The binder covered a patch of strands and loops on a VOC domain-containing protein, where a short glycine- and proline-containing loop lay alongside nonpolar and acidic side chains. Every structure and outcome described here was predicted by computation, not measured.

Target sequence: MKARIELTSVFVDDQAKAEAFYTEKLGFVVKNDVPTGPFRWLTVVSGDVPDGPELLLEPNEHPAAQAYQAALVADGIPCASFKVDDVRVACAELVAAGVAVVSEPMESGPVTVAVIDDTCGNFIQLVSDN

Starting 85-residue minibinder: SAFERFAKRNLKRTAADIKKTGKLPVSDGRVLDLDKDREEMFEYLKGIFSYIDPDLGDDFESEVKRRGVSSPEELADVILEVRDR

The two are predicted to dock like this:
């Protein structure tokens, strides 16, 4: 068996806010947006990999999801890691755009990493190769 | 499909909310009211089912008409019944 990641998710507290953050601040593009009642089937992809893995911006309506997000944030643990071309450049751009950088860019062997607040209930790690 | 499971889960919550309040919050921020926005609410729900499977959209429309759905409880029952087909 050779499984591959085709779809994964992050919990978000407000899908419209999450769409704006993930597209405007992180440069993702919307792939699916289908209304399903109060919530949307809202997925994003990297614009340069349109057939790549999709990220579902998943409503955190379930109480367990809310508790999970709160616990990870309280412990400073990112719920996801995204690759960027240059974390130091990315963080400078994000700061200029008003995004909180929770952990400043730091070299960790072959990579540089930072942690940001996505304003949706999560910390997100950003990673670039050195 | 992951979409079908997501949509059917949301329909369960939608049915519960309609039963309780007679209202359907929609993704554009409006709130549809069964008494004031009946036809729009039925068309919106039909659209969700049709996106899953056109036959489910047709089933929903037919059941709403056949039963003469008028109350929040009746609408919630149709939603759950069609969802489970």
């Amino acid at each position: 068996m050779k499984a591959r990641i085709e779809l994964t998710s992050v919990f978000v507290d407000d899908q419209a806010k999450a769409e704006a953050f993930y597209t405007e601040k992180l440069g993702f593009v919307v792939k699916n947006d289908v209304p399903t009642g109060p919530f949307r089937w809202l997925t994003v992809v990297s614009g340069d990999v349109p057939d790549g893995p999709e990220l579902l911006l998943e409503p955190n309506e379930h109480p367990a999801a809310q508790a999970y997000q709160a616990a990870l944030v309280a412990d400073g643990i990112p719920c996801a890691s995204f690759k960027v071309d240059d974390v130091r450049v990315a963080c400078a751009e994000l700061v200029a755009a008003g995004v909180a950088v929770v952990s400043e860019p730091m070299e960790s062997g072959p990579v540089t990493v930072a942690v940001i607040d996505d304003t949706c209930g999560n910390f997100i790690q950003l990673v670039s190769d050195n | 499909s992951a979409f079908e499971r997501f949509a059917k889960r949301n329909l369960k919550r939608t049915a519960a909310d309609i039963k309780k309040t007679g209202k359907l919050p929609v993704s554009d921020g409006r709130v549809l009211d069964l008494d004031k926005d009946r036809e729009e609410m039925f068309e919106y729900l039909k659209g969700i089912f049709s996106y899953i499977d056109p036959d489910l959209g047709d089933d929903f429309e037919s059941e709403v008409k056949r039963r003469g759905v008028s109350s929040p409880e009746e609408l919630a029952d149709v939603i759950l019944e069609v969802r489970d087909r």

The binder's first helix lay against target V34, T36 and W41 and formed salt bridges with target E58 and E61. Its second helix also met V34 and T36 and, along with a binder loop, hydrogen-bonded to target G37. Each design was made from, and compared with, the best so far, called the reference. All changes were to the binder.

## Design 1

With F3Q and N10F, the design ranked lower than the start. In the first helix, F3 had rested against target V34, T36 and W41, while N10 hydrogen-bonded to T36 and touched F39. No reliable pose emerged. Either a lost ring or a lost hydrogen bond could have been responsible.

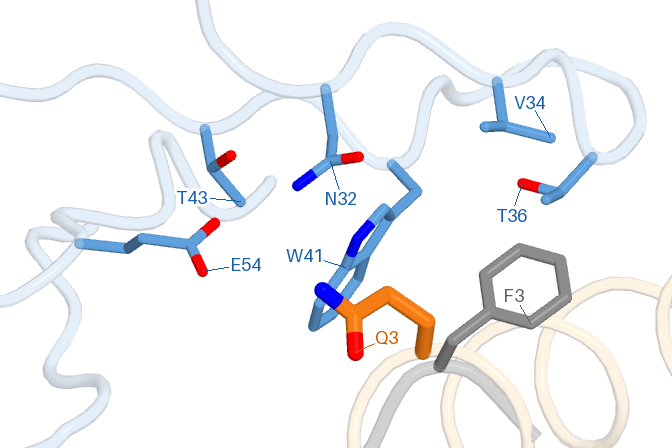
F3Q overlaid on the reference pose, with the old side chain gray, the new one orange, and target residues including V34, T36 and W41 blue. Here and below, any dashes link polar atoms that lie close in one sampled model; the description keeps to bonds found in a majority of the models.

## Design 2

R13L with I48N also ranked lower. R13, in the first helix, had formed a salt bridge with target E61, and I48, in the second, had touched target T36. The binder's placement became uncertain. Leucine cannot form a salt bridge, but the two effects were not separated.

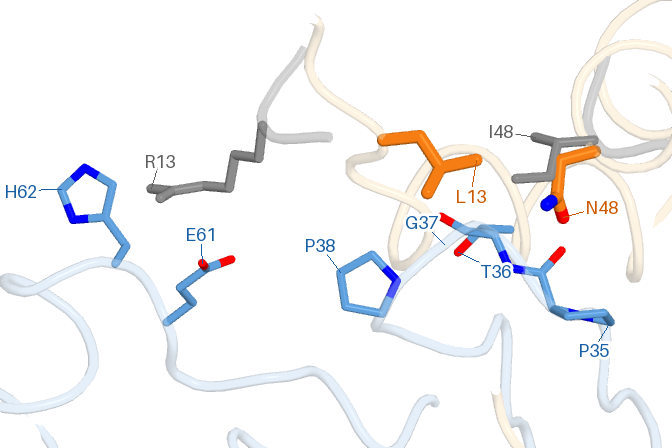
I48N and R13L overlaid on the reference pose, near target T36, G37 and E61.

## Design 3

Y51H ranked higher and was carried forward. This second-helix position touched target V34 with either ring, while binder R13 gained contact with target F39. The smaller histidine may have let the binder settle differently.

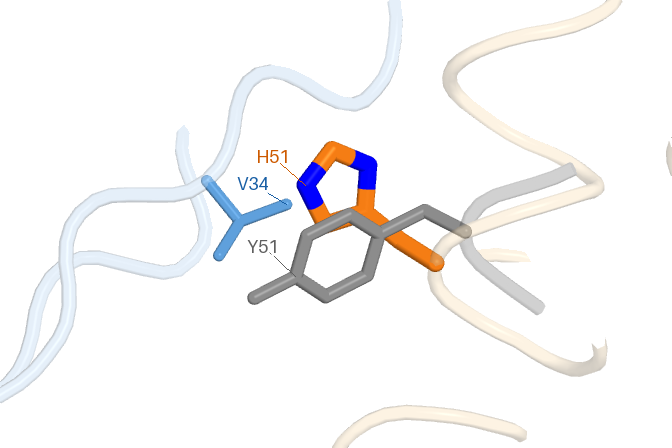
Y51H beside target V34.

## Design 4

Adding T14V and V26T raised the ranking again, giving a new reference. Position 14, in the first helix, and position 26, in a strand, grazed target G37 and P38 before and after, and V14 also brushed T36. Such faint contacts did not explain the gain.

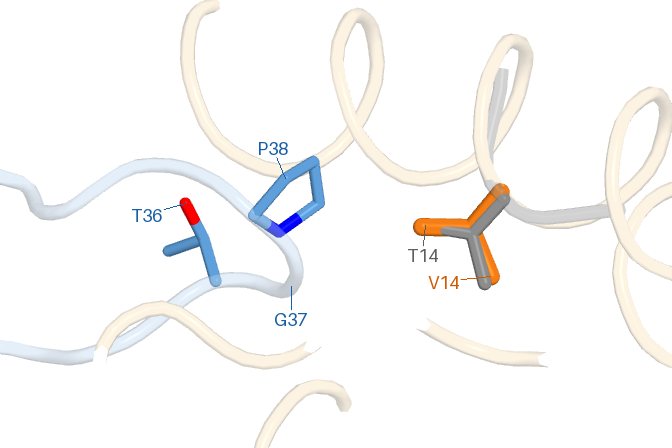
T14V near target T36, G37 and P38.

## Design 5

The pair F6N and N10V ranked far lower. The first helix's F6 had nestled among target T36, R40, W41 and P59, and N10 had hydrogen-bonded to T36. Asparagine lacks the broad ring and valine the polar amide, so either change might explain why no dependable pose was found.

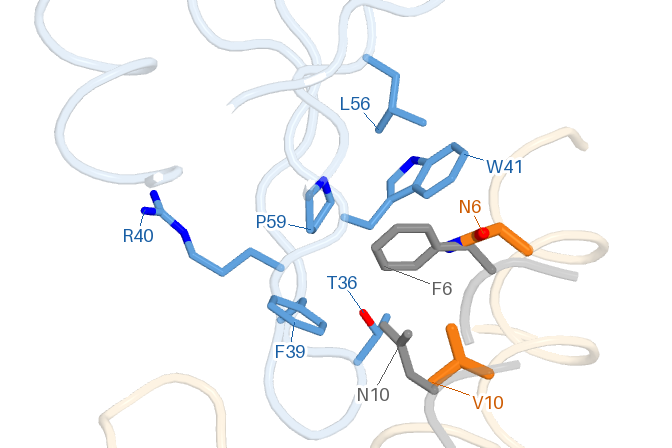
F6N and N10V with target T36, R40, W41 and P59.

## Design 6

N10Y and R13F together ranked far lower. Aromatic rings replaced the side chains that had hydrogen-bonded to target T36 and paired with target E61, and the binder could not be placed with confidence. Crowding or lost polar interactions were plausible causes.

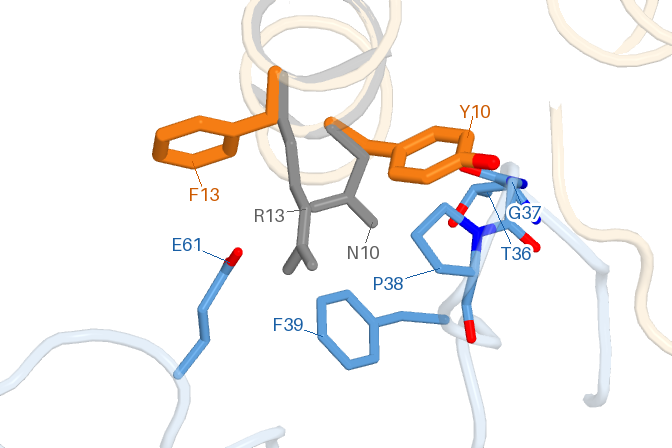
N10Y and R13F overlaid on the reference pose, near target T36, F39 and E61.

## Design 7

Combining R13V with I48Q sent the ranking far lower. R13 had lain along target P38 and F39 while reaching E61, and I48 had touched target T36. The new pose was unreliable. Valine lacks arginine's reach and charge, although glutamine may also have fitted poorly.

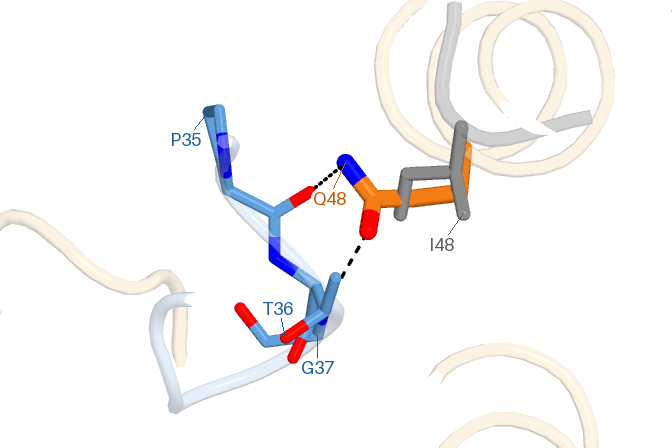
I48Q near target P35, T36 and G37.

## Design 8

F6M with A7R ranked far lower. Methionine replaced the ring against target W41 and P59, while a long, charged arginine replaced a first-helix alanine that had skimmed target T36. Poorer packing or crowding seemed possible, but there was no trustworthy pose to check.

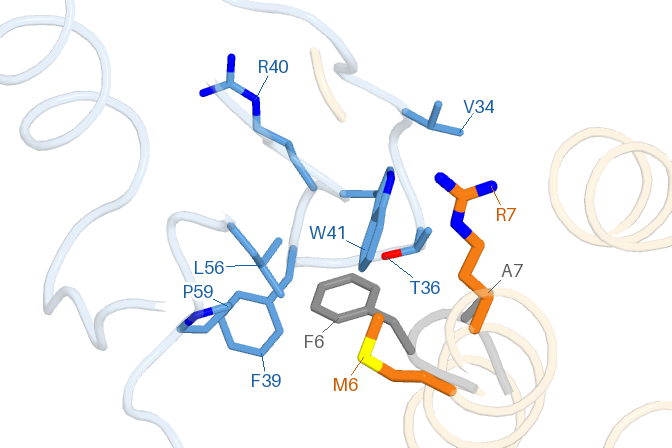
F6M and A7R overlaid on the reference pose, near target T36, W41 and P59.

## Design 9

On its own, R13Y ranked lower. Tyrosine only grazed target H62, giving up arginine's packing against P38, F39 and E61 and its salt bridge to E61. This suggested that the site suited a flexible chain ending in a positive charge.

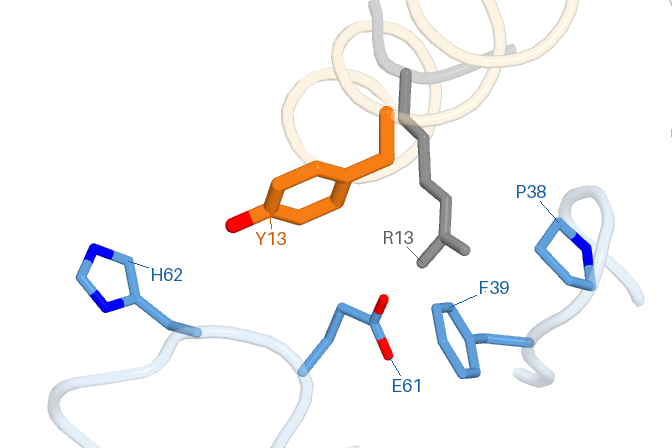
R13Y with target P38, F39, E61 and H62.

## Design 10

The design carrying A2M and Y44T ranked lower. Position 2, early in the first helix, traded contact with target W41 for L7. In the second helix, Y44 had rested on target G37 and hydrogen-bonded to its backbone, whereas the shorter threonine made no lasting contact. Either change could have contributed.

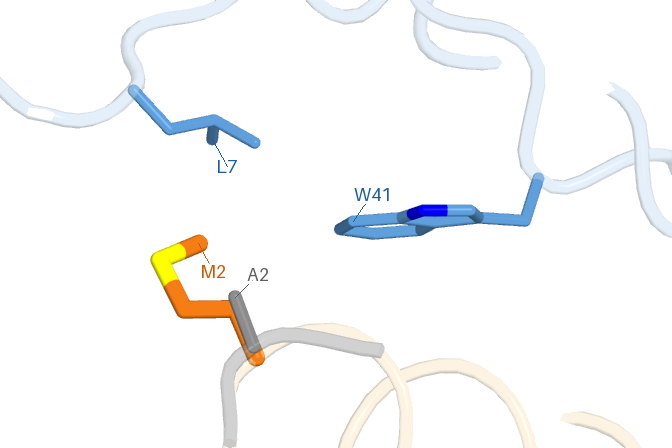
A2M with target L7 and W41.

## Design 11

F6L and H51S left the design ranked far lower. Both side chains shrank, one where F6 had met target W41 and its neighbours, the other where H51 had met target V34. No convincing pose remained. Leucine may have been a poor substitute for a flat ring, though serine clouded that reading.

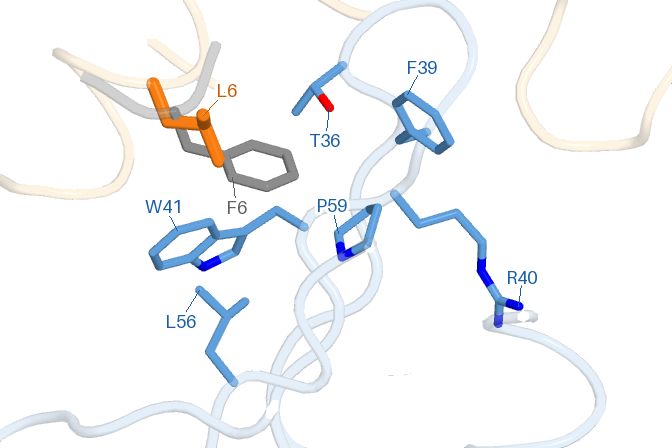
F6L among target T36, R40, W41 and P59.

## Design 12

Paired with H51I, F6N ranked far lower. I51 still touched target V34, but N6 kept only W41, losing T36, R40 and P59. Binder F3 also lost target T36, binder S27 shifted from target R40 to P35, and binder N10 gained a hydrogen bond to the T36 backbone. Lost aromatic packing seemed the likeliest cause, though it was not isolated.

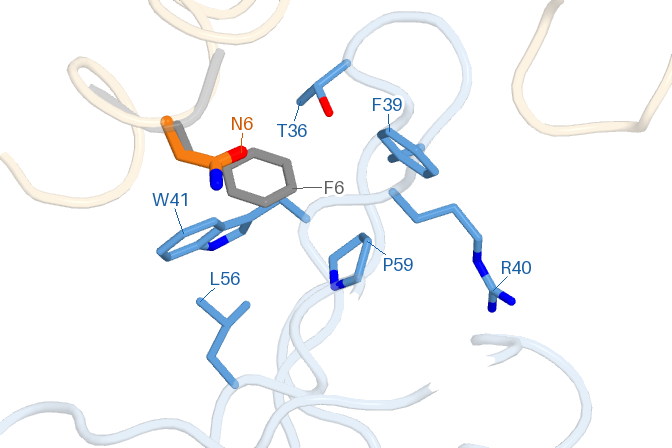
F6N among target T36, R40, W41 and P59.

## Design 13

R9A ranked lower. From the first helix, arginine had formed a salt bridge with target E58, whereas the small, neutral alanine made no consistent contact. The charge pair appeared useful.

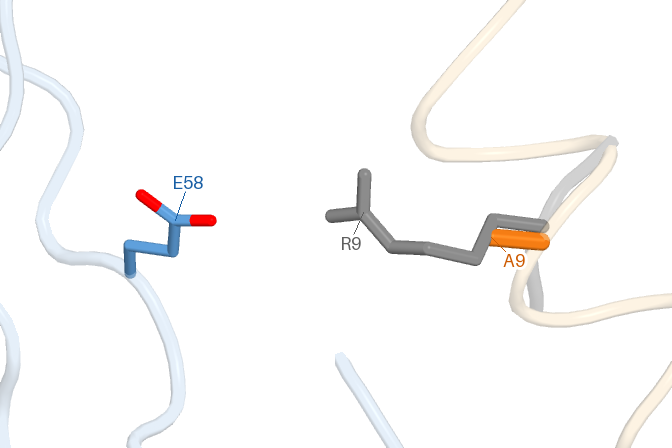
R9A with target E58.

## Design 14

R9S likewise ranked lower. Serine also lost the bridge to target E58 and found no stable partner, suggesting that polarity could not replace arginine's length and charge.

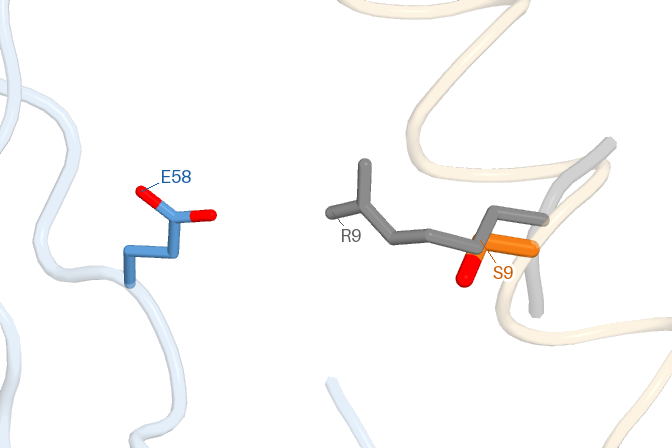
R9S with target E58.

## Design 15

With P25L and Y44N, the ranking stayed about level, and the reference was retained. In the binder's strand, P25 had only skimmed target G37 and P38, while leucine packed against P38. N44 lost tyrosine's packing and hydrogen bond with target G37. Gain and loss may have cancelled.

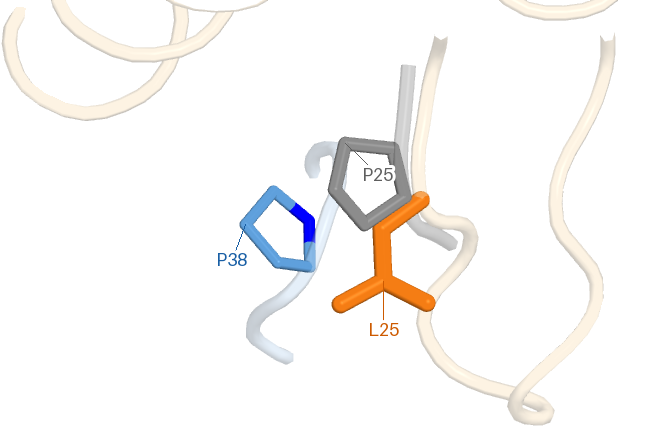
P25L beside target P38.

## Design 16

The single change N10L ranked far lower. Leucine is close to asparagine in size, but its side chain cannot hydrogen-bond to target T36, and the binder no longer had a reliable pose. That pointed to an important role for the amide.

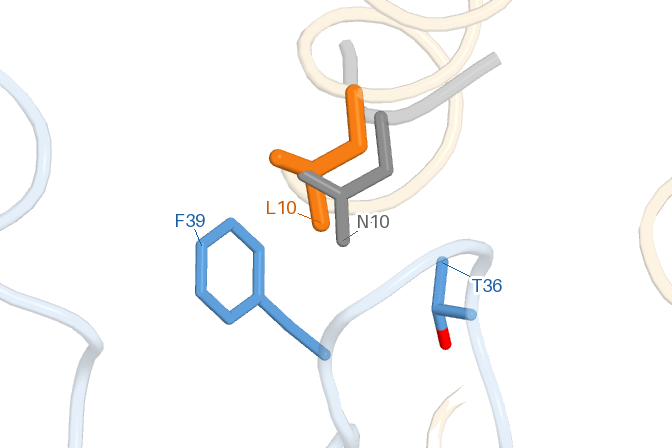
N10L near target T36 and F39.

## Design 17

S27P with H51N ranked about even with the reference and was not kept. Proline, lacking a backbone NH, lost the binder loop's backbone hydrogen bond to target G37, but kept R40 and added P38. N51 still touched target V34, while binder A7 and Y44 gained packing against target T36 and P35, respectively. The added packing may have offset the lost bond.

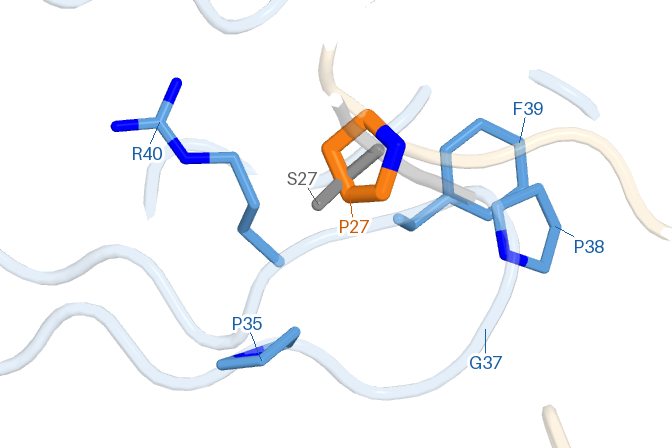
S27P near target G37, P38 and R40.

## Design 18

T26K and Y44A produced a lower ranking. Lysine, like threonine, merely brushed target G37 and P38, whereas alanine gave up tyrosine's packing and hydrogen bond at G37. The contacts made Y44A the likelier cause, without proving it.

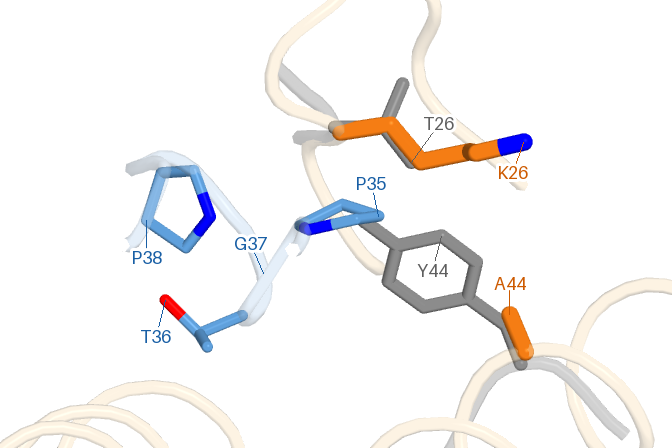
Y44A and T26K near target G37 and P38.

## Design 19

P25N with I48N ranked far higher and became the reference. Position 25 still only grazed target G37 and P38. N48 kept isoleucine's contact with target T36 and added a hydrogen bond to the G37 backbone. Binder A7 gained packing against T36, binder N10 gained a hydrogen bond to its backbone, and binder S27 exchanged target R40 for P35.

The new hydrogen bonds plausibly explained the rise, though neither change was tested alone. I48N had also appeared in the lower-ranked design 2, where R13L or the earlier reference may have masked a benefit.

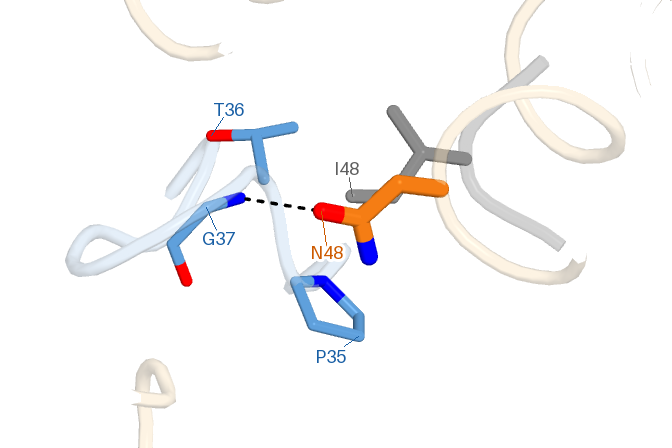
I48N near target P35, T36 and G37.

## The final design and its lessons

Design 19 was the best overall, carrying T14V, P25N, V26T, I48N and Y51H. It ranked far higher than the start, and its interface was predicted with confidence.

Final sequence: SAFERFAKRNLKRVAADIKKTGKLNTSDGRVLDLDKDREEMFEYLKGNFSHIDPDLGDDFESEVKRRGVSSPEELADVILEVRDR

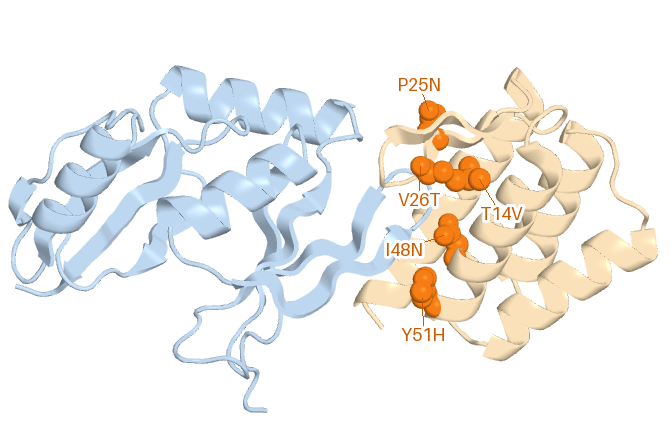
The final complex, with the target pale blue, the binder pale orange, and side chains that differ from the start as orange spheres.

The predictions favored a first helix that combined aromatic packing with well-placed polar groups. Binder F6, and more tentatively F3, suited the surface around target W41, although neither was changed alone. Single changes gave firmer support for asparagine at binder position 10, facing target T36, and for arginines at 9 and 13, facing target E58 and E61.

Around target G37, the predictions favored hydrogen-bond partners for the backbone, supplied by binder Y44, N48 and S27. Losing the bond from position 44 or 27 was tolerated only in designs that also gained packing against target P38. Beside target V34, histidine was preferred to tyrosine at binder position 51.

The changes to avoid, on this computed evidence, were removing the ring at binder position 6, putting nonpolar or aromatic side chains at 10, and neutralizing either arginine.